# Substitutions in a minibinder against a GNAT family N-acetyltransferase

An arginine on a target loop stood out in this site, salt-bridged to glutamates from a helix and a strand of the binder. The target was a GNAT family N-acetyltransferase from Brevibacillus laterosporus, and the starting design was a 65-residue minibinder. All structures and outcomes here were predicted computationally, and none was tested by experiment.

Target sequence: MLVALDGDVIAAVLRFYPKKSTQTISLYQFAVAKNYRGKGLLYTMLQNFGNYPIEVLCPIQGSLNTYYSIKGWQCKGQNKGCNLWQWSVGATCR

Starting design: SNSSSFTIRRASRKQLKEALRILKEGLDEMKKSGKDPDDPDAEKISGSPEEVEKELEKLLAEAEQ

The binder's first strand paired with the target backbone at Val3 and Leu5, and its second at Tyr28 and Phe30. Its first helix lay across target Met1, Ile10 and Val13, while binder Glu29 and Glu43 met the loop arginine, Arg37. Each variant was built on the current lead, initially the starting design, and compared with it. All substitutions were in the binder.

## Arg9Leu and Asp41Val

Arg9, in the first strand, paired with target Val3 and rested on Leu5. Loop residue Asp41 touched target Val32 and Arg37 and hydrogen-bonded to the backbone of Gly38 and Lys39. Computed binding went down. Leu9 kept the strand contacts, but Val41 only grazed target Phe30, Ala31 and Leu64, suggesting that the loop had lost an anchor.

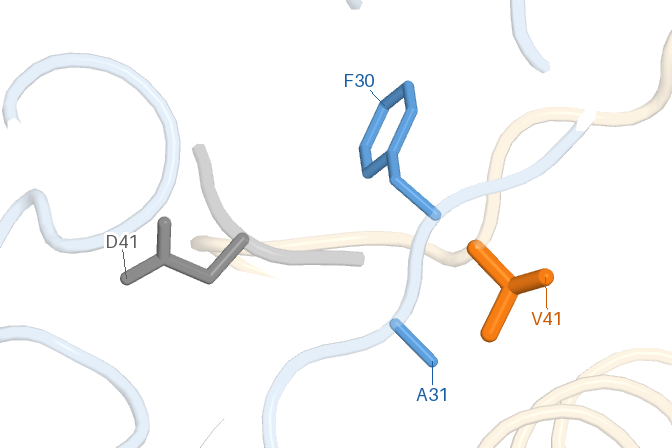
Asp41Val near target Phe30 and Ala31, with the old binder laid onto the new pose, the old side chain gray, the new one orange and target residues blue. These views use one predicted model apiece and draw its polar contacts as dashes; only those that persist from model to model count as bonds in the text.

## Ile22Trp and Gly47Tyr

Ile22, in the first helix, lay against target Ile10, Val13 and Ala31, and loop residue Gly47 shared a backbone hydrogen bond with target Leu57. The result was a large predicted loss. Trp22 spread over target Ile10 through Val13 and Ala33, while Tyr47 touched target Tyr28 and Leu57 without the backbone bond. Either ring may have been too bulky.

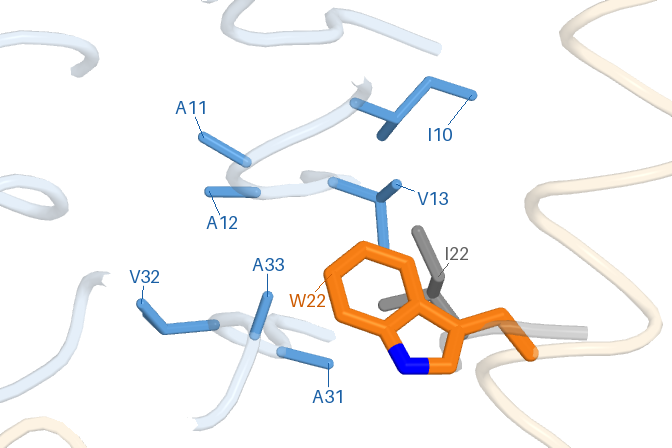
Ile22Trp beside target Ile10, Val13, Ala31 and Ala33.

## Pro37Ile and Leu56Glu

Loop residue Pro37 rested on target Thr66, and Leu56, in the second helix, brushed target Gln29. This variant was predicted to bind much worse. Ile37 only skimmed target Ser63 and Thr66, and Glu56 made no lasting contact. Losing proline's rigidity, or replacing a leucine with a charge, may have unsettled the binder itself.

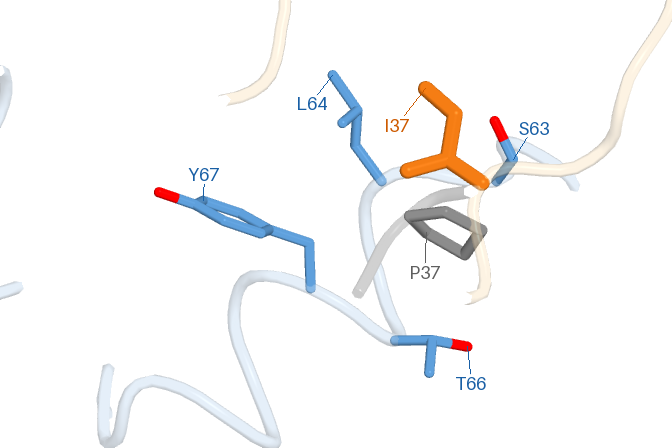
Pro37Ile near target Ser63, Leu64, Thr66 and Tyr67.

## Leu23Lys and Pro37Met

Leu23, in the first helix, touched target Val13, Arg15 and Gln29, while Pro37 met target Thr66. Computed binding fell sharply. Lys23 hydrogen-bonded to target Gln29 but left Arg15, and Met37 moved onto target Ser63 and Leu64. A positive charge may fit poorly between a valine and an arginine, though the proline was also gone.

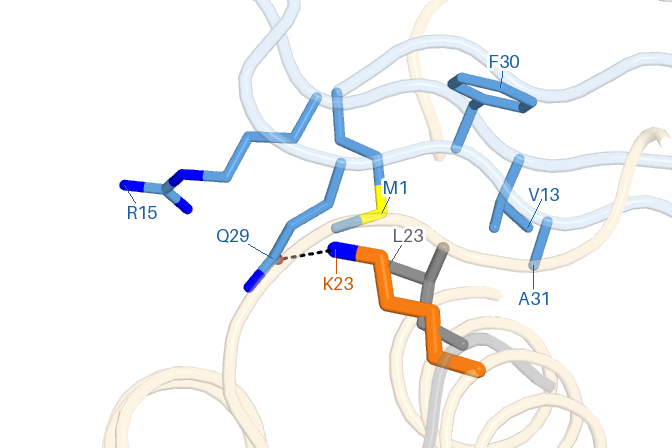
Leu23Lys among target Val13, Arg15, Gln29 and Ala31.

## Arg9Tyr and Gly47Trp

Arg9 and Gly47 made backbone hydrogen bonds to target Val3 and Leu57, respectively. A large predicted loss followed. The binder could not be placed reliably on the target, so no contacts were available to explain it.

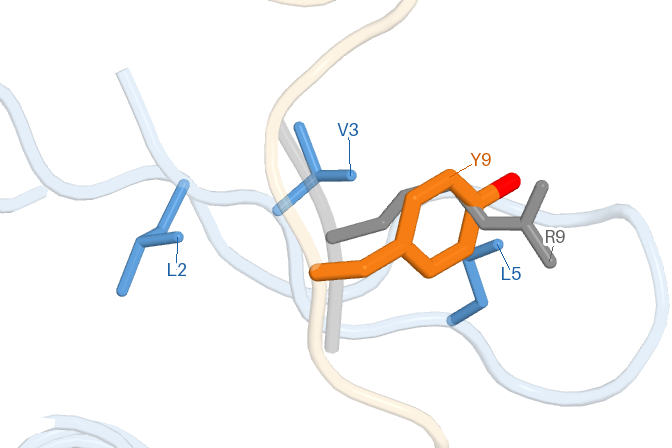
Arg9Tyr with target Leu2, Val3 and Leu5.

## Ile8Lys and Leu20Met

Ile8, in the first strand, sat against target Ala4 and Asn48, and helix residue Leu20 against target Met1. Predicted binding was far worse, and the modelled arrangement was uncertain. Lysine may have been costly where isoleucine had supplied a nonpolar, strand-favoring side chain, but it was not tested alone.

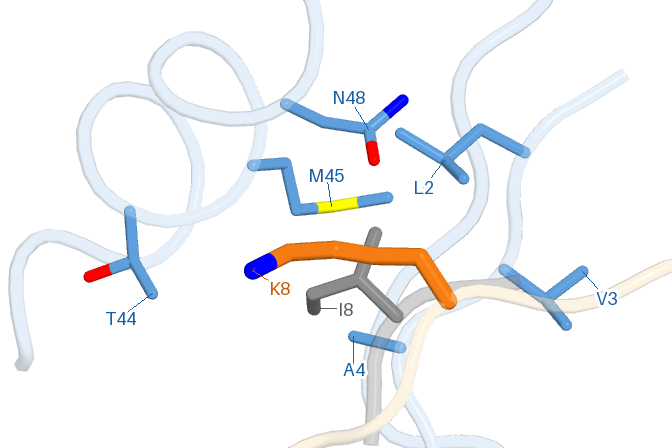
Ile8Lys with target Leu2, Ala4, Thr44, Met45 and Asn48.

## Arg10Met and Gly47Tyr

Strand residue Arg10 lightly touched target Met1 and Leu2, and Gly47 bonded to the backbone of target Leu57. The variant was predicted to bind worse. Met10 settled against target Met1, Leu2 and Phe16, but Tyr47 again lacked the backbone bond, and binder Asp41 released target Val32, Arg37 and Gly38. The added packing apparently did not compensate.

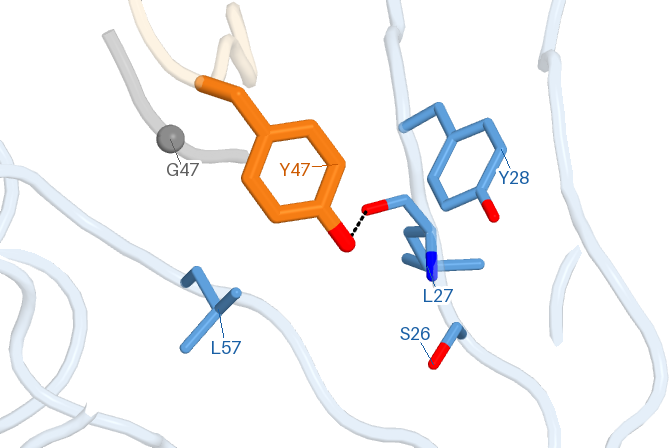
Gly47Tyr beside target Tyr28 and Leu57.

## Gly47Leu and Val52Tyr

Gly47 held the backbone of target Leu57, and Val52, in the second helix, touched target Gln29. Computed binding dropped. The binder shifted, with Tyr52 still on target Gln29 but Leu47 lacking a stable partner. As with the aromatic replacements, the loop may have needed glycine's small size or backbone freedom.

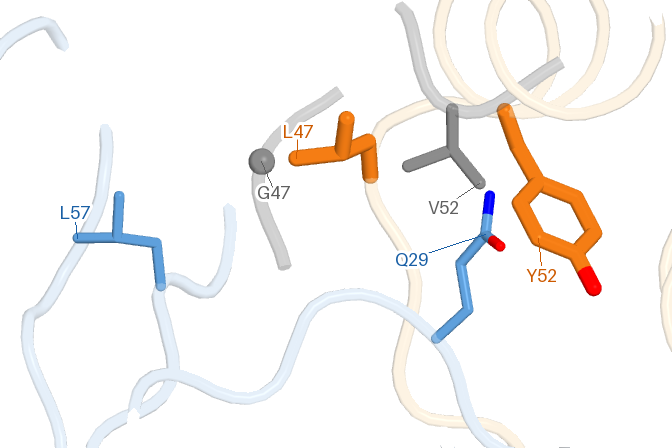
Val52Tyr and Gly47Leu with target Gln29 and Leu57.

## Glu29Ala and Leu56Val

Glu29, in the first helix, formed a salt bridge with target Arg37, while Leu56 just reached target Gln29. Together the substitutions gave a predicted loss. Ala29 scarcely met the arginine, and Val56 had no persistent contact. The missing salt bridge was a plausible cause, although not an isolated one.

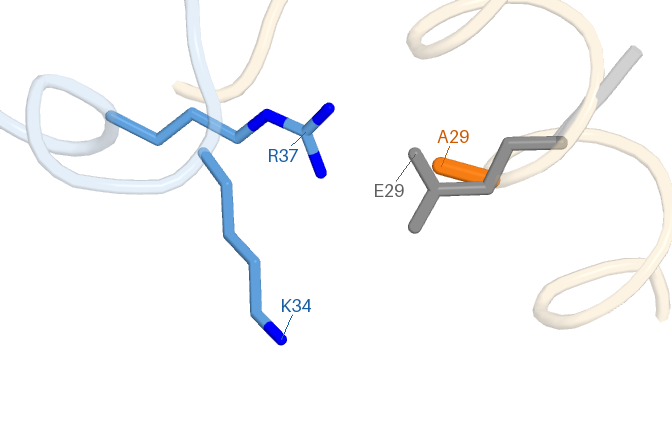
Glu29Ala near target Lys34 and Arg37.

## Arg9Tyr and Ala19Asp

Arg9 lay along target Val3 and Leu5, and Ala19, in the first helix, faced target Met1 and Val13. Computed binding went down steeply, and no dependable placement emerged. Burying aspartate against these nonpolar residues would probably be costly, though Tyr9 had also appeared in an earlier variant that could not be placed.

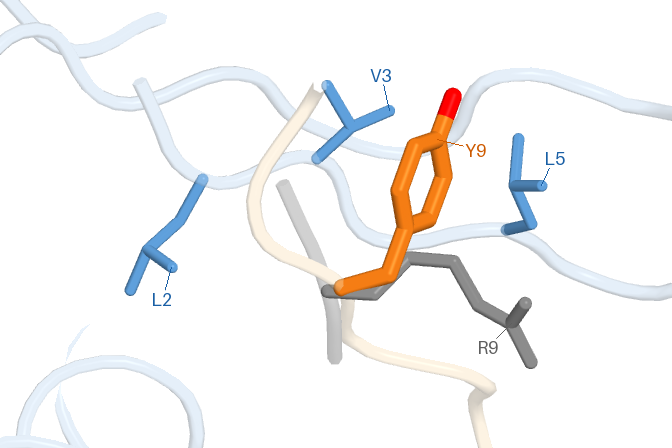
Arg9Tyr alongside target Leu2, Val3 and Leu5.

## Lys44Gln and Glu55Ser

Lys44, in the second strand, paired with the backbone of target Phe30 and lay among that residue, Leu42, Leu64, Tyr67 and Tyr68. Glu55, in the second helix, grazed target Arg15. This variant was predicted to bind better and became the current lead.

Gln44 kept the strand pairing and hydrogen-bonded to target Tyr67 and Tyr68, while Ser55 hydrogen-bonded to target Arg15. The binder's loop also rearranged, with Asp41 leaving target Val32 and Arg37 for Tyr67 and Lys71. A neutral amide probably suited the largely nonpolar, tyrosine-lined pocket better than a charge, but either substitution could have supplied the gain.

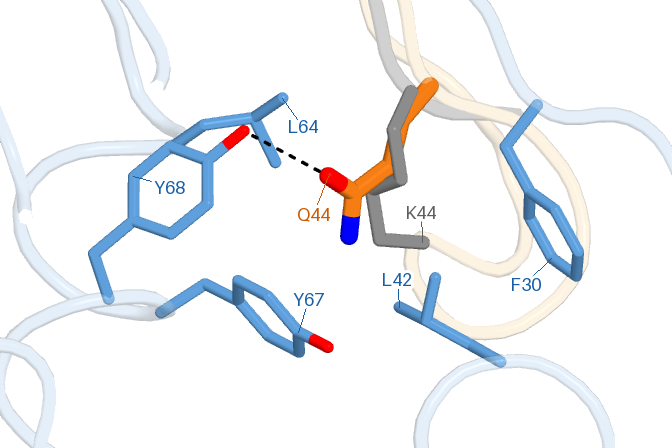
Lys44Gln among target Phe30, Leu42, Leu64, Tyr67 and Tyr68.

## Arg9Phe and Pro40Ile

In the new lead, Arg9 still met target Val3 and Leu5, and loop residue Pro40 rested on target Leu64 and Tyr67. The predicted loss was large. Phe9 preserved the strand contacts, whereas Ile40 retained only target Tyr67. Proline may have helped shape the loop against the target helix.

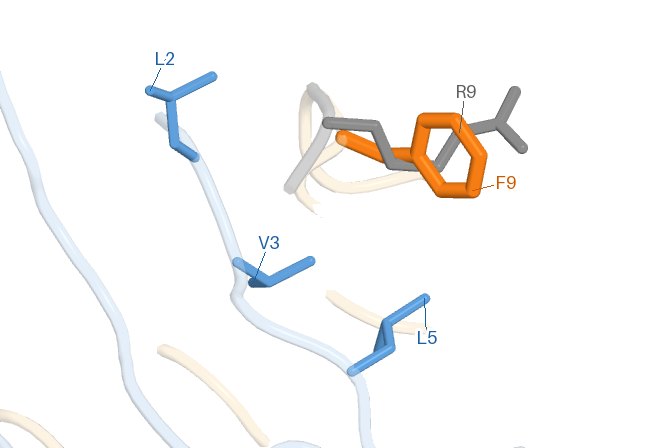
Arg9Phe beside target Leu2, Val3 and Leu5.

## Arg9Val and Ser55Trp

Arg9 paired with target Val3, and Ser55 hydrogen-bonded to target Arg15. Binding was computed to be much weaker. Val9 maintained the pairing, and Trp55 lay against target Arg15 and Gln29 without the hydrogen bond. Binder Ala19 and Leu20 both left target Met1, so the large ring may have disturbed how the helices sat.

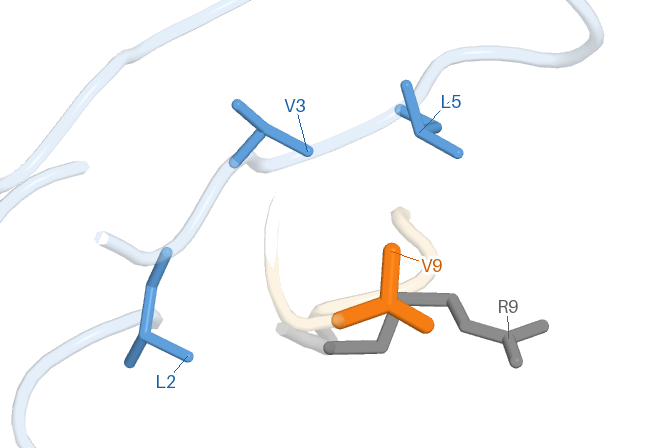
Arg9Val beside target Leu2, Val3 and Leu5.

## Arg9Trp and Ser46Gln

Arg9 contacted target Val3 and Leu5. Ser46, in the second strand, paired with target Tyr28, touched Val56 and hydrogen-bonded to the backbone of Leu27 and Leu57. Computed binding fell far below the lead's. Trp9 lost target Leu5, and Gln46 only brushed target Tyr28 and Leu64. Glutamine was probably too long to replace a hydroxyl tucked against the target backbone.

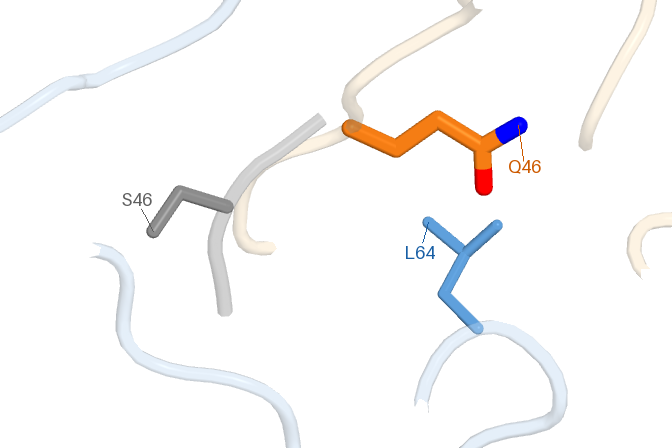
Ser46Gln near target Leu64, with the old binder laid onto the new pose.

## Arg9Phe and Leu56Tyr

Arg9 ran beside target Val3 and Leu5, while Leu56 made glancing contact with target Arg15 and Gln29. The pair brought a large predicted loss. Phe9 kept its predecessor's contacts, Tyr56 found no steady partner, and binder Leu23 lost target Arg15 and its bond to Gln29. These changes did not clearly explain the size of the loss.

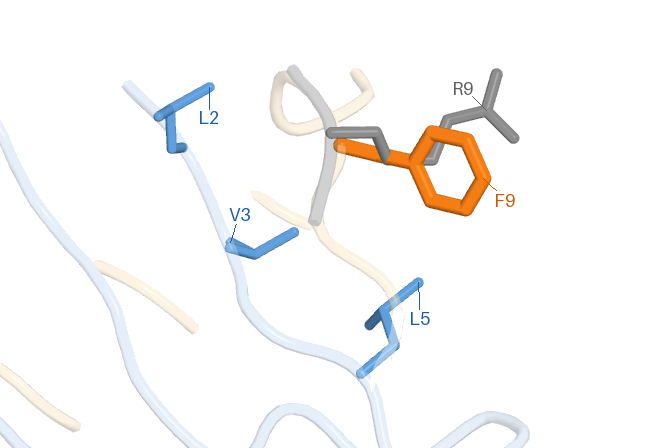
Arg9Phe with target Leu2, Val3 and Leu5.

## Leu27Met and Asp41Tyr

Leu27, in the first helix, skimmed target Gln29. Asp41 hydrogen-bonded to target Tyr67 and formed a salt bridge with Lys71. Predicted binding worsened. Met27 grazed target Phe30, while Tyr41 paired with the backbone of target Val32 and leaned on Arg37. These contacts may have been worth less than aspartate's polar links to the target helix.

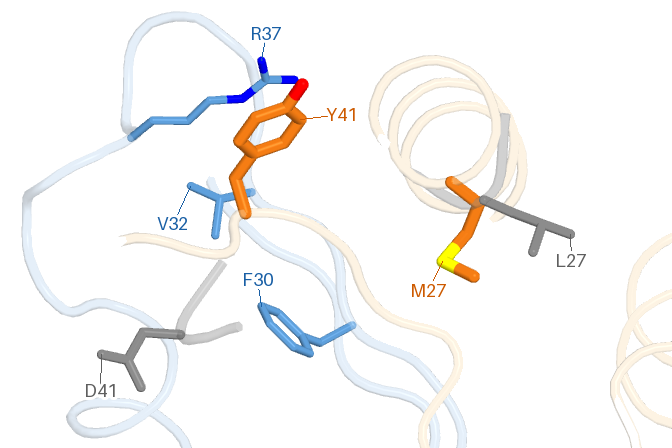
Asp41Tyr and Leu27Met with target Phe30, Val32 and Arg37, the old binder overlaid on the new pose.

## Leu16Ala and Ile45Phe

Helix residue Leu16 lightly touched target Met1, and strand residue Ile45 rested on target Gln29. Computed binding declined. Both replacements kept those partners, so their own contacts offered little explanation. The effect may have been indirect, since the binder's loop lost contacts with target Ser63 and Leu64 while gaining others.

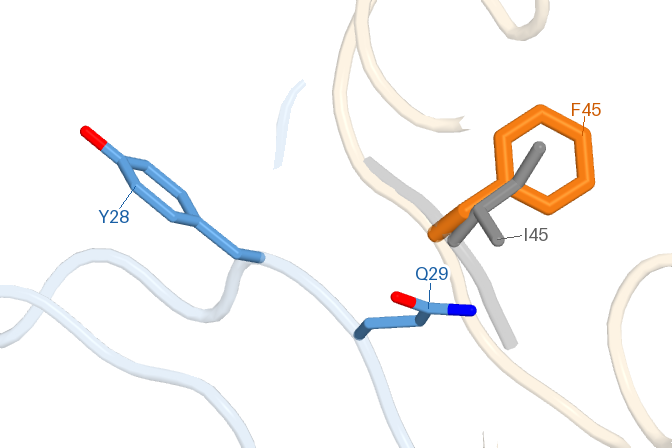
Ile45Phe beside target Tyr28 and Gln29.

## Ala42Asp and Glu43Met

Loop residue Ala42 paired with the backbone of target Val32 and touched Arg37, with which binder Glu43 formed a salt bridge. The outcome was a predicted gain, and both substitutions were carried forward.

Asp42 kept alanine's contacts and added a hydrogen bond to the backbone of target Gly38. Met43 gave up the salt bridge and only grazed target Phe30 and Ala31. A short carboxylate is well suited to accepting a backbone hydrogen bond, which may explain the gain, although the substitutions were not separated.

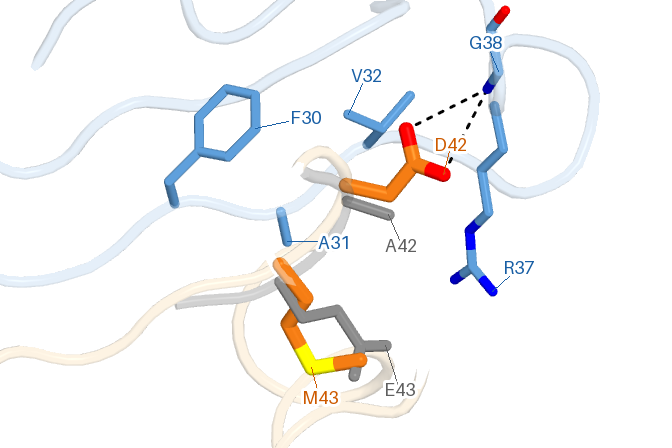
Ala42Asp and Glu43Met with target Phe30, Ala31, Val32, Arg37 and Gly38.

## The design with Ala42Asp, Glu43Met, Lys44Gln and Glu55Ser

The best design overall carried these four substitutions. It was predicted to bind better than the starting design, and its interface was modelled with confidence.

Final design: SNSSSFTIRRASRKQLKEALRILKEGLDEMKKSGKDPDDPDDMQISGSPEEVEKSLEKLLAEAEQ

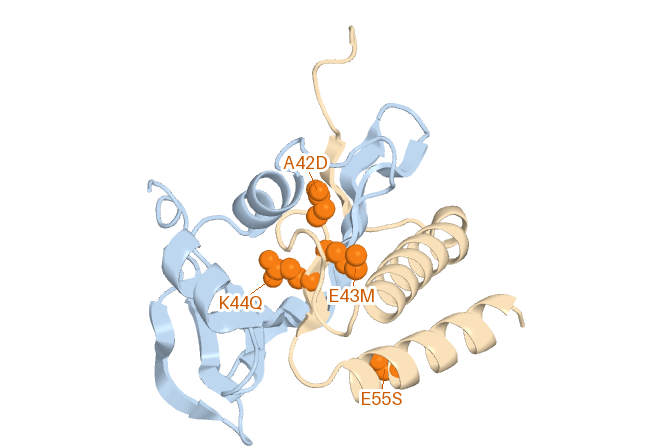
The final complex, with the target pale blue, the binder pale orange and side chains that differ from the start as orange spheres.

## What the predictions favored

The predictions favored a binder that paired with the target backbone through residues 7 to 11 and 44 to 47. Small residues, Ser46 and Gly47, suited the close approach to target Leu57. Nonpolar Ile8 supported the first strand, while Ala19, Ile22 and Leu23 covered the patch around target Val13.

Elsewhere they favored well-placed polar groups: a neutral amide at binder position 44 for target Tyr67 and Tyr68, and a small hydroxyl at 55 for target Arg15. Acidic side chains at binder positions 29, 41 and 42 served target Arg37, Lys71 and the Gly38 backbone, respectively. The salt bridge from position 43 was dispensable when Asp42 came with Met43.

Because substitutions came in pairs, the warnings are tentative. The predictions argued against charges at binder positions 8, 19 and 23, added bulk at 22, 46, 47 and 55, and removal of the loop prolines. Every variant replacing binder Arg9 or Leu56 also gave a predicted loss, which favored keeping both, although their contacts did not show why.